# Nanobody substitutions against ribonuclease P protein component 1

The target is archaeal ribonuclease P protein component 1.

Target sequence: MNTIENVLKDELIGLHVEVVASKNKDQIGLKGRVVDETKNMLVIAQNSTEKKVYKAQTSFKFTLKDGQNVLVDGILLLARPEERIKKTIRKTRW

Starting nanobody, numbered sequentially along the chain: QVQLVESGGGLVQAGGSLRLSCAASGRTSGLRLMGWFRQAQGKEREFVATILWDSGTTYYTNSVKGRFTISRDDATNTVYLQMNSLKPEDTAIYYCAAVDAFLLLNLTKPGHYEYWGQGTQVTVSS

Backbone model:
């Protein structure tokens, strides 16, 4: 329950991720593990390569440590984790 | 704004098959995922399967993996659930559900889906 909102505030490194929608169509379906994160980008390791994905144009599926699958619009992931901790989520879909 | 209509339910013997259909109409251009939930008598609505519209990726609850297949027809905005090797515990009302634009969504939570069909009854006799 609160775990889904924690994806916005916790460090994303180490989570399994899939790109489920993107303005860059070539990136749709990209999946792997988050290995780095900047204000505007996620770095996803796929096999032996790393791919950089802009957060703001992308929607992601994260598999949380408890196995839950959460879809997140990358606009909610802008900023580094320490800045996201300060944010209040005003709207979710349900 | 989006209407979902299920069909294909019915009575079937254990081991049998059914194919459910869900046709979406209305403002469908923004749909991001469609899927199926089910509700057995006396139980809460539970996730069955979903398909992501753009990637085509599918997700299933563990109890139906290998037996159920979700698919889509892009031309008609229709999603299908092929249910094979049916068991009495699959008896439930099956609901089609969909989401358009989202910010944060748990795939398996019914409260996170915006559009719902009326449901179609599936009854599996032993």
């Amino acid at each position: 329950m609160n775990t889904i909102e924690n994806v916005l505030k916790d460090e994303l490194i180490g989570l399994h991720v899939e790109v489920v929608a993107s303005k860059n169509k070539d990136q749709i379906g990209l999946k792997g593990r988050v290995v780095d994160e900047t204000k505007n980008m996620l770095v996803i390791a796929q096999n032996s390569t790393e791919k950089k994905v802009y957060k703001a144009q992308t929607s992601f599926k994260f598999t949380l440590k408890d196995g839950q699958n959460v879809l997140v619009d990358g606009i909610l992931l802008l900023a580094r984790p320490e800045e996201r901790i300060k944010k209040t989520i005003r709207k979710t879909r349900w | 704004q989006v209407q979902l209509v299920e069909s294909g339910g019915g009575l079937v013997q254990a081991g049998g098959s059914l194919r459910l259909s869900c046709a979406a109409s209305g403002r469908t251009s923004g749909l991001r995922l469609m899927g199926w939930f089910r509700q057995a008598q006396g139980k809460e609505r539970e996730f069955v399967a979903t398909i992501l519209w753009d990637s085509g990726t599918t997700y299933y609850t563990n109890s139906v993996k290998g037996r159920f297949t979700i698919s889509r027809d892009d031309a008609t905005n229709t999603v299908y659930l092929q249910m094979n090797s049916l068991k009495p515990e699959d008896t439930a009302i099956y609901y089609c559900a969909a989401v358009d634009a989202f910010l944060l969504l748990n795939l398996t939570k019914p409260g996170h889906y915006e559009y719902w069909g009326q449901g179609t009854q599936v009854t599996v006799s032993s």

All structures and binding outcomes here are in silico predictions from a model of the interface, not measurements.

## G111->N

Predicted binding is unchanged by G111->N in CDR3. The glycine has no stable contact with the target, and the asparagine only grazes target R93, apparently too little to matter. The starting nanobody remains the parent, the design on which further substitutions are made.

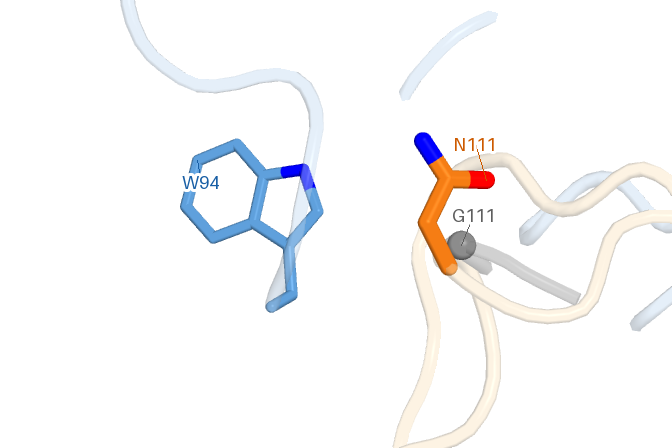
G111->N near target W94, with the old side chain in gray, the new one in orange and the target in blue. Dashes in these pictures mark polar contacts in a single prediction; the discussion ignores those that don't recur across predictions.

## D54->G and L105->Y

This design scores below the parent. In CDR2, D54 only brushes target V20 and A21, whereas L105 in CDR3 lies against target L71 and shares a backbone hydrogen bond with it. The variant has no reliably modelled pose. A bulky tyrosine may fit poorly beside L71, but glycine could also loosen CDR2. Both substitutions are dropped.

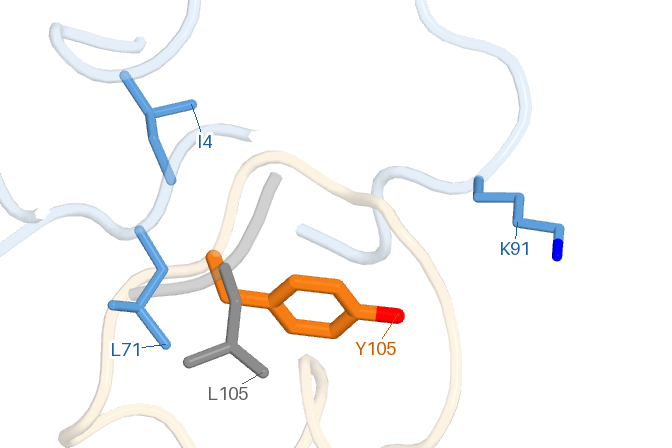
L105->Y with target I4, L71 and K91.

## V99->D and L105->N

Predicted binding is reduced by this CDR3 pair, and the parent stays. V99 has no lasting target contact, while L105 covers target L71. The variant cannot be placed with confidence. Polar asparagine is plausibly a poor partner for a leucine, though a new charge at 99 might also disturb the loop.

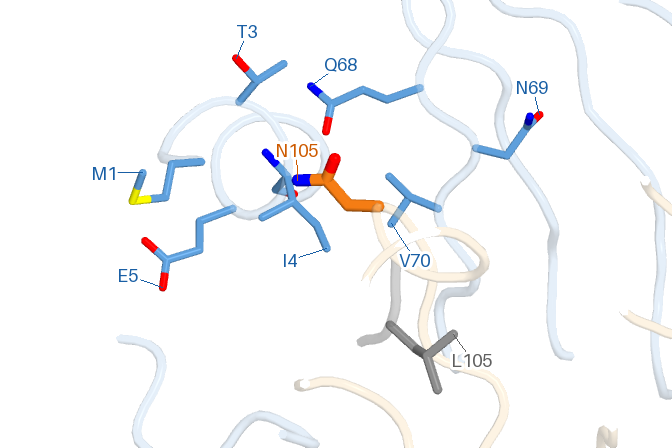
L105->N laid onto the parent's pose, with target I4, E5, N69 and V70 among the residues drawn.

## R32->Y and L33->R

These CDR1 substitutions are expected to hurt and are set aside. In the parent, R32 hydrogen-bonds to target S59 and L33 sits at the edge of target L71. The pair removes that arginine and puts a charge near a hydrophobic side chain. Either could be costly, but the new pose is too uncertain to tell.

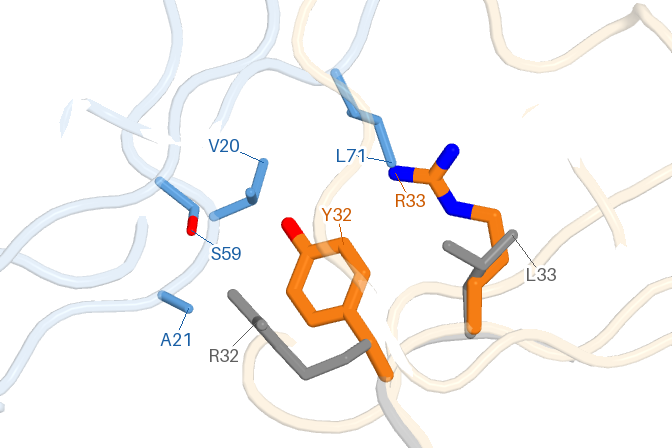
R32->Y and L33->R laid onto the parent's pose, with target V20, A21, S59 and L71.

## D100->T and L105->I

This design scores level with the parent and is not adopted. Neither residue at CDR3 position 100 holds a target contact. I105 preserves both the backbone bond and the packing with target L71. Elsewhere, binder R32 gains a salt bridge to target D73, while binder L103 stops packing on it. Beside the tyrosine and asparagine designs, this suggests that position 105 suits an aliphatic side chain of leucine's size.

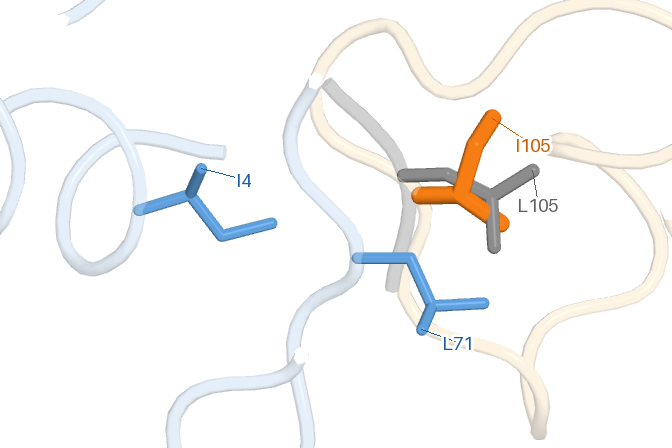
L105->I with target I4 and L71.

## T57->V and Y59->R

With these CDR2 substitutions, the nanobody is expected to be a weaker binder, so the parent stands. T57 hydrogen-bonds to target E18, and Y59 rests against target K61. No dependable pose emerges for the variant. Valine lacks threonine's hydroxyl, and arginine would bring a positive charge up to a lysine, but their effects cannot be separated here.

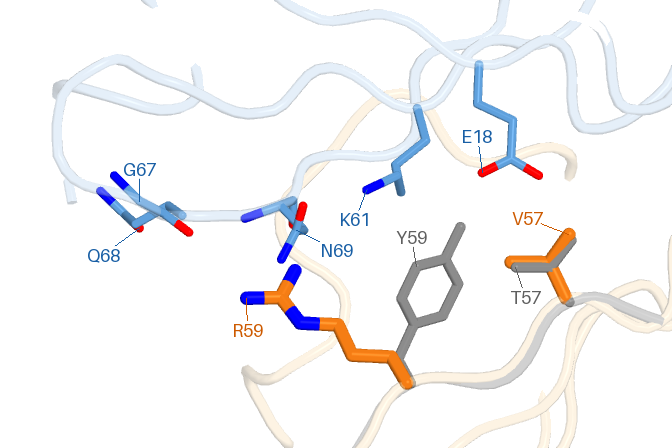
T57->V and Y59->R laid onto the parent's pose, with target E18, K61, G67, Q68 and N69.

## F102->P

Predicted binding is greatly improved by this single CDR3 substitution. F102 packs against target S59, L71 and V72. With proline the pose shifts, and the residue meets target L76 and K91 instead, while binder L103 gives up its contact with L76.

The other loops gain too. Binder R32 forms a salt bridge with target D73, S55 settles against target A21, and T57 hydrogen-bonds to the backbone of target V20. Proline may stiffen CDR3 in a useful shape, or removing the large ring may let the nanobody seat better. This design becomes the parent.

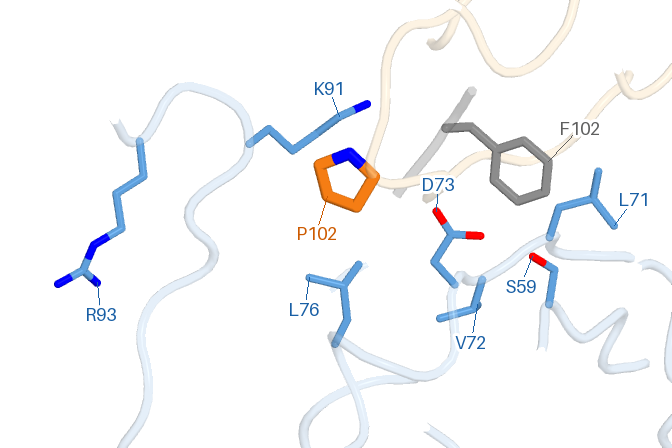
F102->P with target S59, L71, V72, D73, L76, K91 and R93.

## A101->N and L107->I

This CDR3 pair is computed to be unfavorable and is discarded. A101 grazes target K91, whereas N101 has no stable contact. I107 keeps leucine's packing on target L71 and adds packing and a backbone bond with target N69.

The pose moves, however. Despite some new CDR1 and CDR2 contacts, binder R32 loses its salt bridge to target D73, and S55 loses its hold on target V20 and A21. Those losses may outweigh the local gain.

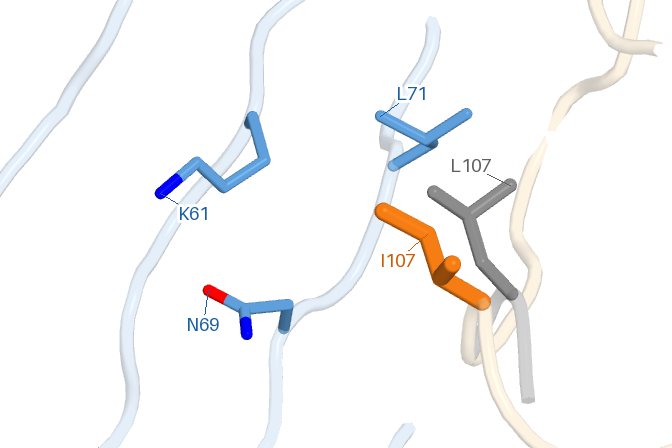
L107->I with target K61, N69 and L71.

## L33->F and Y59->M

This design scores far below the parent, which is retained. L33 in CDR1 lightly touches target L71, and Y59 in CDR2 lies along target K61. The variant's pose is unresolved. Phenylalanine may crowd position 33, or methionine may lack the flat surface that tyrosine offers the lysine's carbon chain.

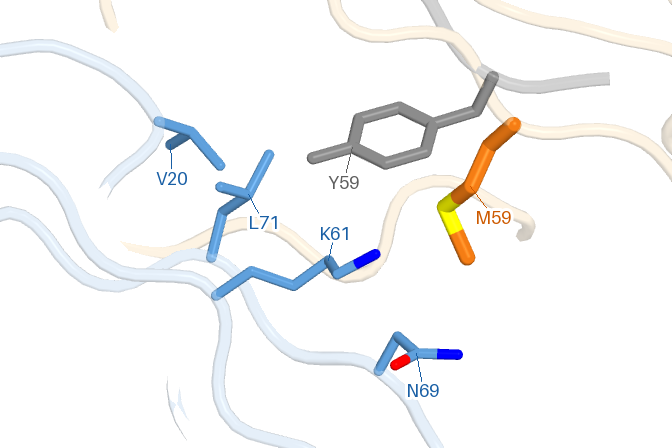
Y59->M with target V20, K61, N69 and L71.

## T57->I and E114->D

Predicted binding is about the same, and neither substitution is kept. In CDR2, I57 trades threonine's hydrogen bond to the target V20 backbone for packing on that residue. In CDR3, the shorter D114 loses glutamate's salt bridge to target K91. Binder S55 also slips off target A21. The new packing may offset these losses, or they may simply matter little.

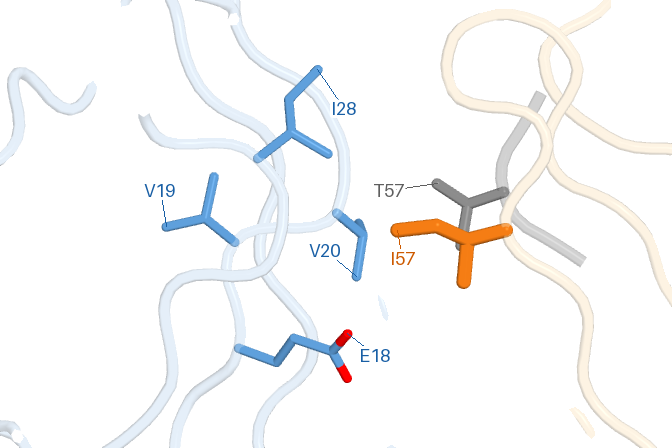
T57->I with target E18, V19, V20 and I28.

## D100->K and H112->D

Together, these CDR3 substitutions are expected to help. D100 only skims target K91, and K100 has no steady contact. Position 112 just reaches target I4, whether it is histidine or aspartate.

The gains appear elsewhere: binder L33 packs on target L71, and binder L107 adds packing and a backbone bond with target N69. An indirect effect on loop shape is possible, but the substituted residues' own contacts do not explain the result, and neither can take sole credit. Both join P102 in the new parent.

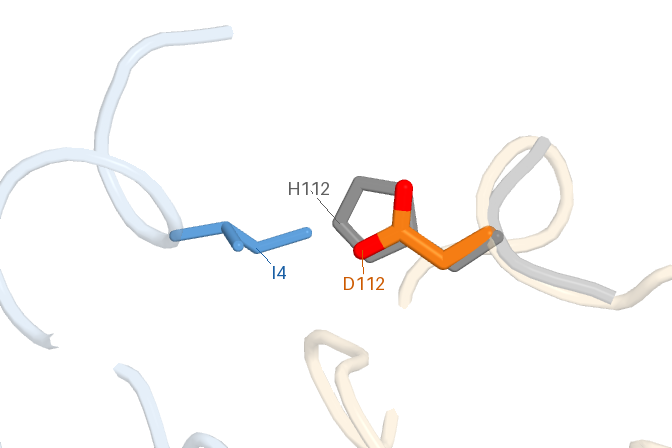
H112->D with target I4.

## L52->Y and A101->N

Predicted binding is sharply reduced, and the pair is rejected. In CDR2, L52 packs on target V20, while Y52 lies against A21 and L71 and hydrogen-bonds to S59. Position 101 stays out of contact.

Binder T57 and Y59 pick up contacts, but R32 loses its bonds to both target S59 and D73, and S55 leaves target A21. The tyrosine may be displacing R32, although N101 was also present in the earlier design that lost the salt bridge.

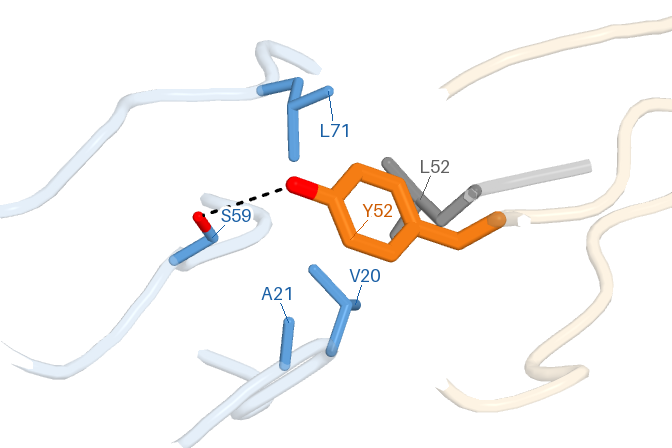
L52->Y with target V20, A21, S59 and L71.

## D54->E and E114->D

This pair is computed to be neutral, so the parent is unchanged. Neither acid at CDR2 position 54 engages the target. E114 has no stable contact in this parent, while D114 forms salt bridges with target K91 and R93. Binder L33 loses its packing on target L71. Exposed salt bridges compete with water, which may explain why predicted binding holds steady whether position 114 gains or loses them.

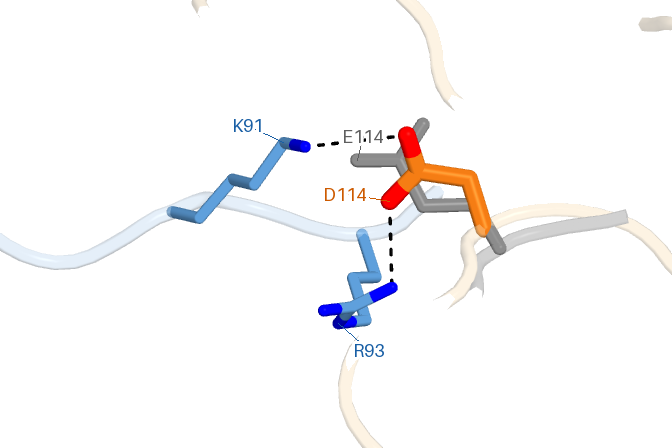
E114->D with target K91 and R93.

## L52->Y and L107->I

This design is expected to be a weaker binder than the parent and is not carried forward. Y52 keeps leucine's contact with target V20 and spreads onto A21, S59 and L71. I107 reproduces leucine's contacts with target N69 and L71. Binder T57 gains packing on target V20, while P102 loses it on target D73.

Both Y52 designs fare worse although the ring touches more of the target. It may be too large for this site, though it is never tested alone.

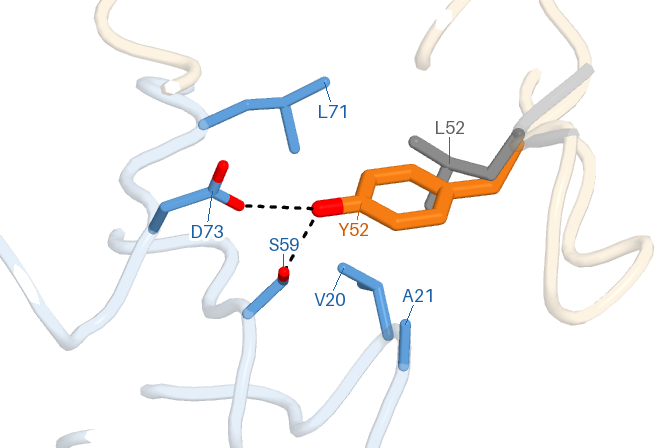
L52->Y with target V20, A21, S59, L71 and D73.

## T57->I and T58->A

These neighboring CDR2 substitutions score below the parent and are dropped. The hydrogen bond from position 57 to the target V20 backbone disappears, and I57 only brushes target E18, V19, V20, I28 and G29. Binder S55 comes away from target A21. Position 58 has no steady contact before or after, but since I57 was tolerated earlier, T58 may help hold the loop where isoleucine can pack.

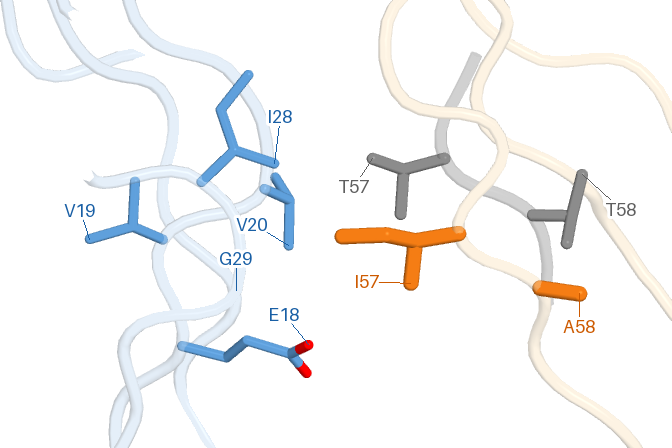
T57->I and T58->A with target E18, V19, V20, I28 and G29.

## T57->I and L107->I

Predicted binding is essentially unchanged, and the parent is kept. With T58 in place, I57 again packs on target V20 in place of the hydrogen bond, and binder S55 again loses target A21. I107 retains its contacts with target N69 and L71 and reaches K61, while binder L103 adds packing on L71. I107 thus appears tolerable, which suggests that N101 and Y52 contribute more to the earlier declines.

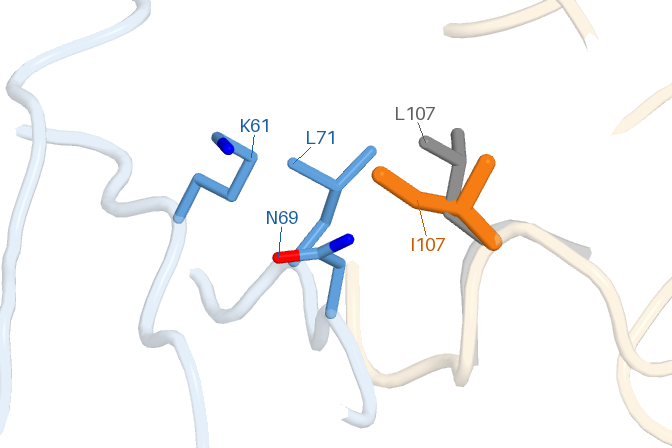
L107->I with target K61, N69 and L71.

## The resulting nanobody and what the target favors

The best design carries D100->K, F102->P and H112->D. It scores far above the starting nanobody, and its interface is modelled with confidence.

Final sequence: QVQLVESGGGLVQAGGSLRLSCAASGRTSGLRLMGWFRQAQGKEREFVATILWDSGTTYYTNSVKGRFTISRDDATNTVYLQMNSLKPEDTAIYYCAAVKAPLLLNLTKPGDYEYWGQGTQVTVSS

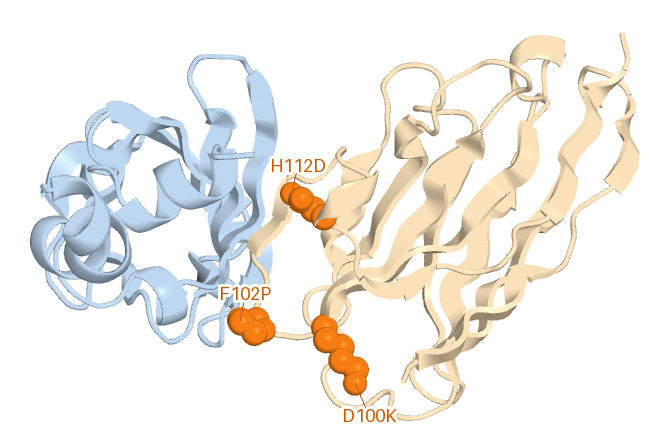
The final complex, with the target in pale blue, the binder in pale orange and the substituted side chains as orange spheres.

The predictions favor a CDR3 that runs along a target strand, with binder L103, L105 and L107 making backbone hydrogen bonds to target D73, L71 and N69. Aliphatic side chains suit this stretch, and isoleucine appears acceptable at 105 and 107. Binder L104 covers the hydrophobic patch of target I4, L8, V72 and L76, and N106 hydrogen-bonds to target Q68, though neither was varied. Proline at 102, against target D73 and L76, is the one substitution individually credited with a large predicted gain. K100 and D112 are favored as a pair.

In the other loops, the favored arrangement has binder R32 bonded to target S59 and D73, leucines at 33 and 52 on target L71 and V20, and Y59 against target K61. Binder S55 and T57 hydrogen-bond to the target V20 backbone, with isoleucine tolerated at 57 in designs that keep T58.

The predictions argue against tyrosine at 52, asparagine at 101, tyrosine or asparagine at 105, and replacing R32, L33, T58 or Y59, although all of this evidence comes from paired substitutions. Extra peripheral contacts, including salt bridges to target K91 and R93, bring no evident predicted benefit.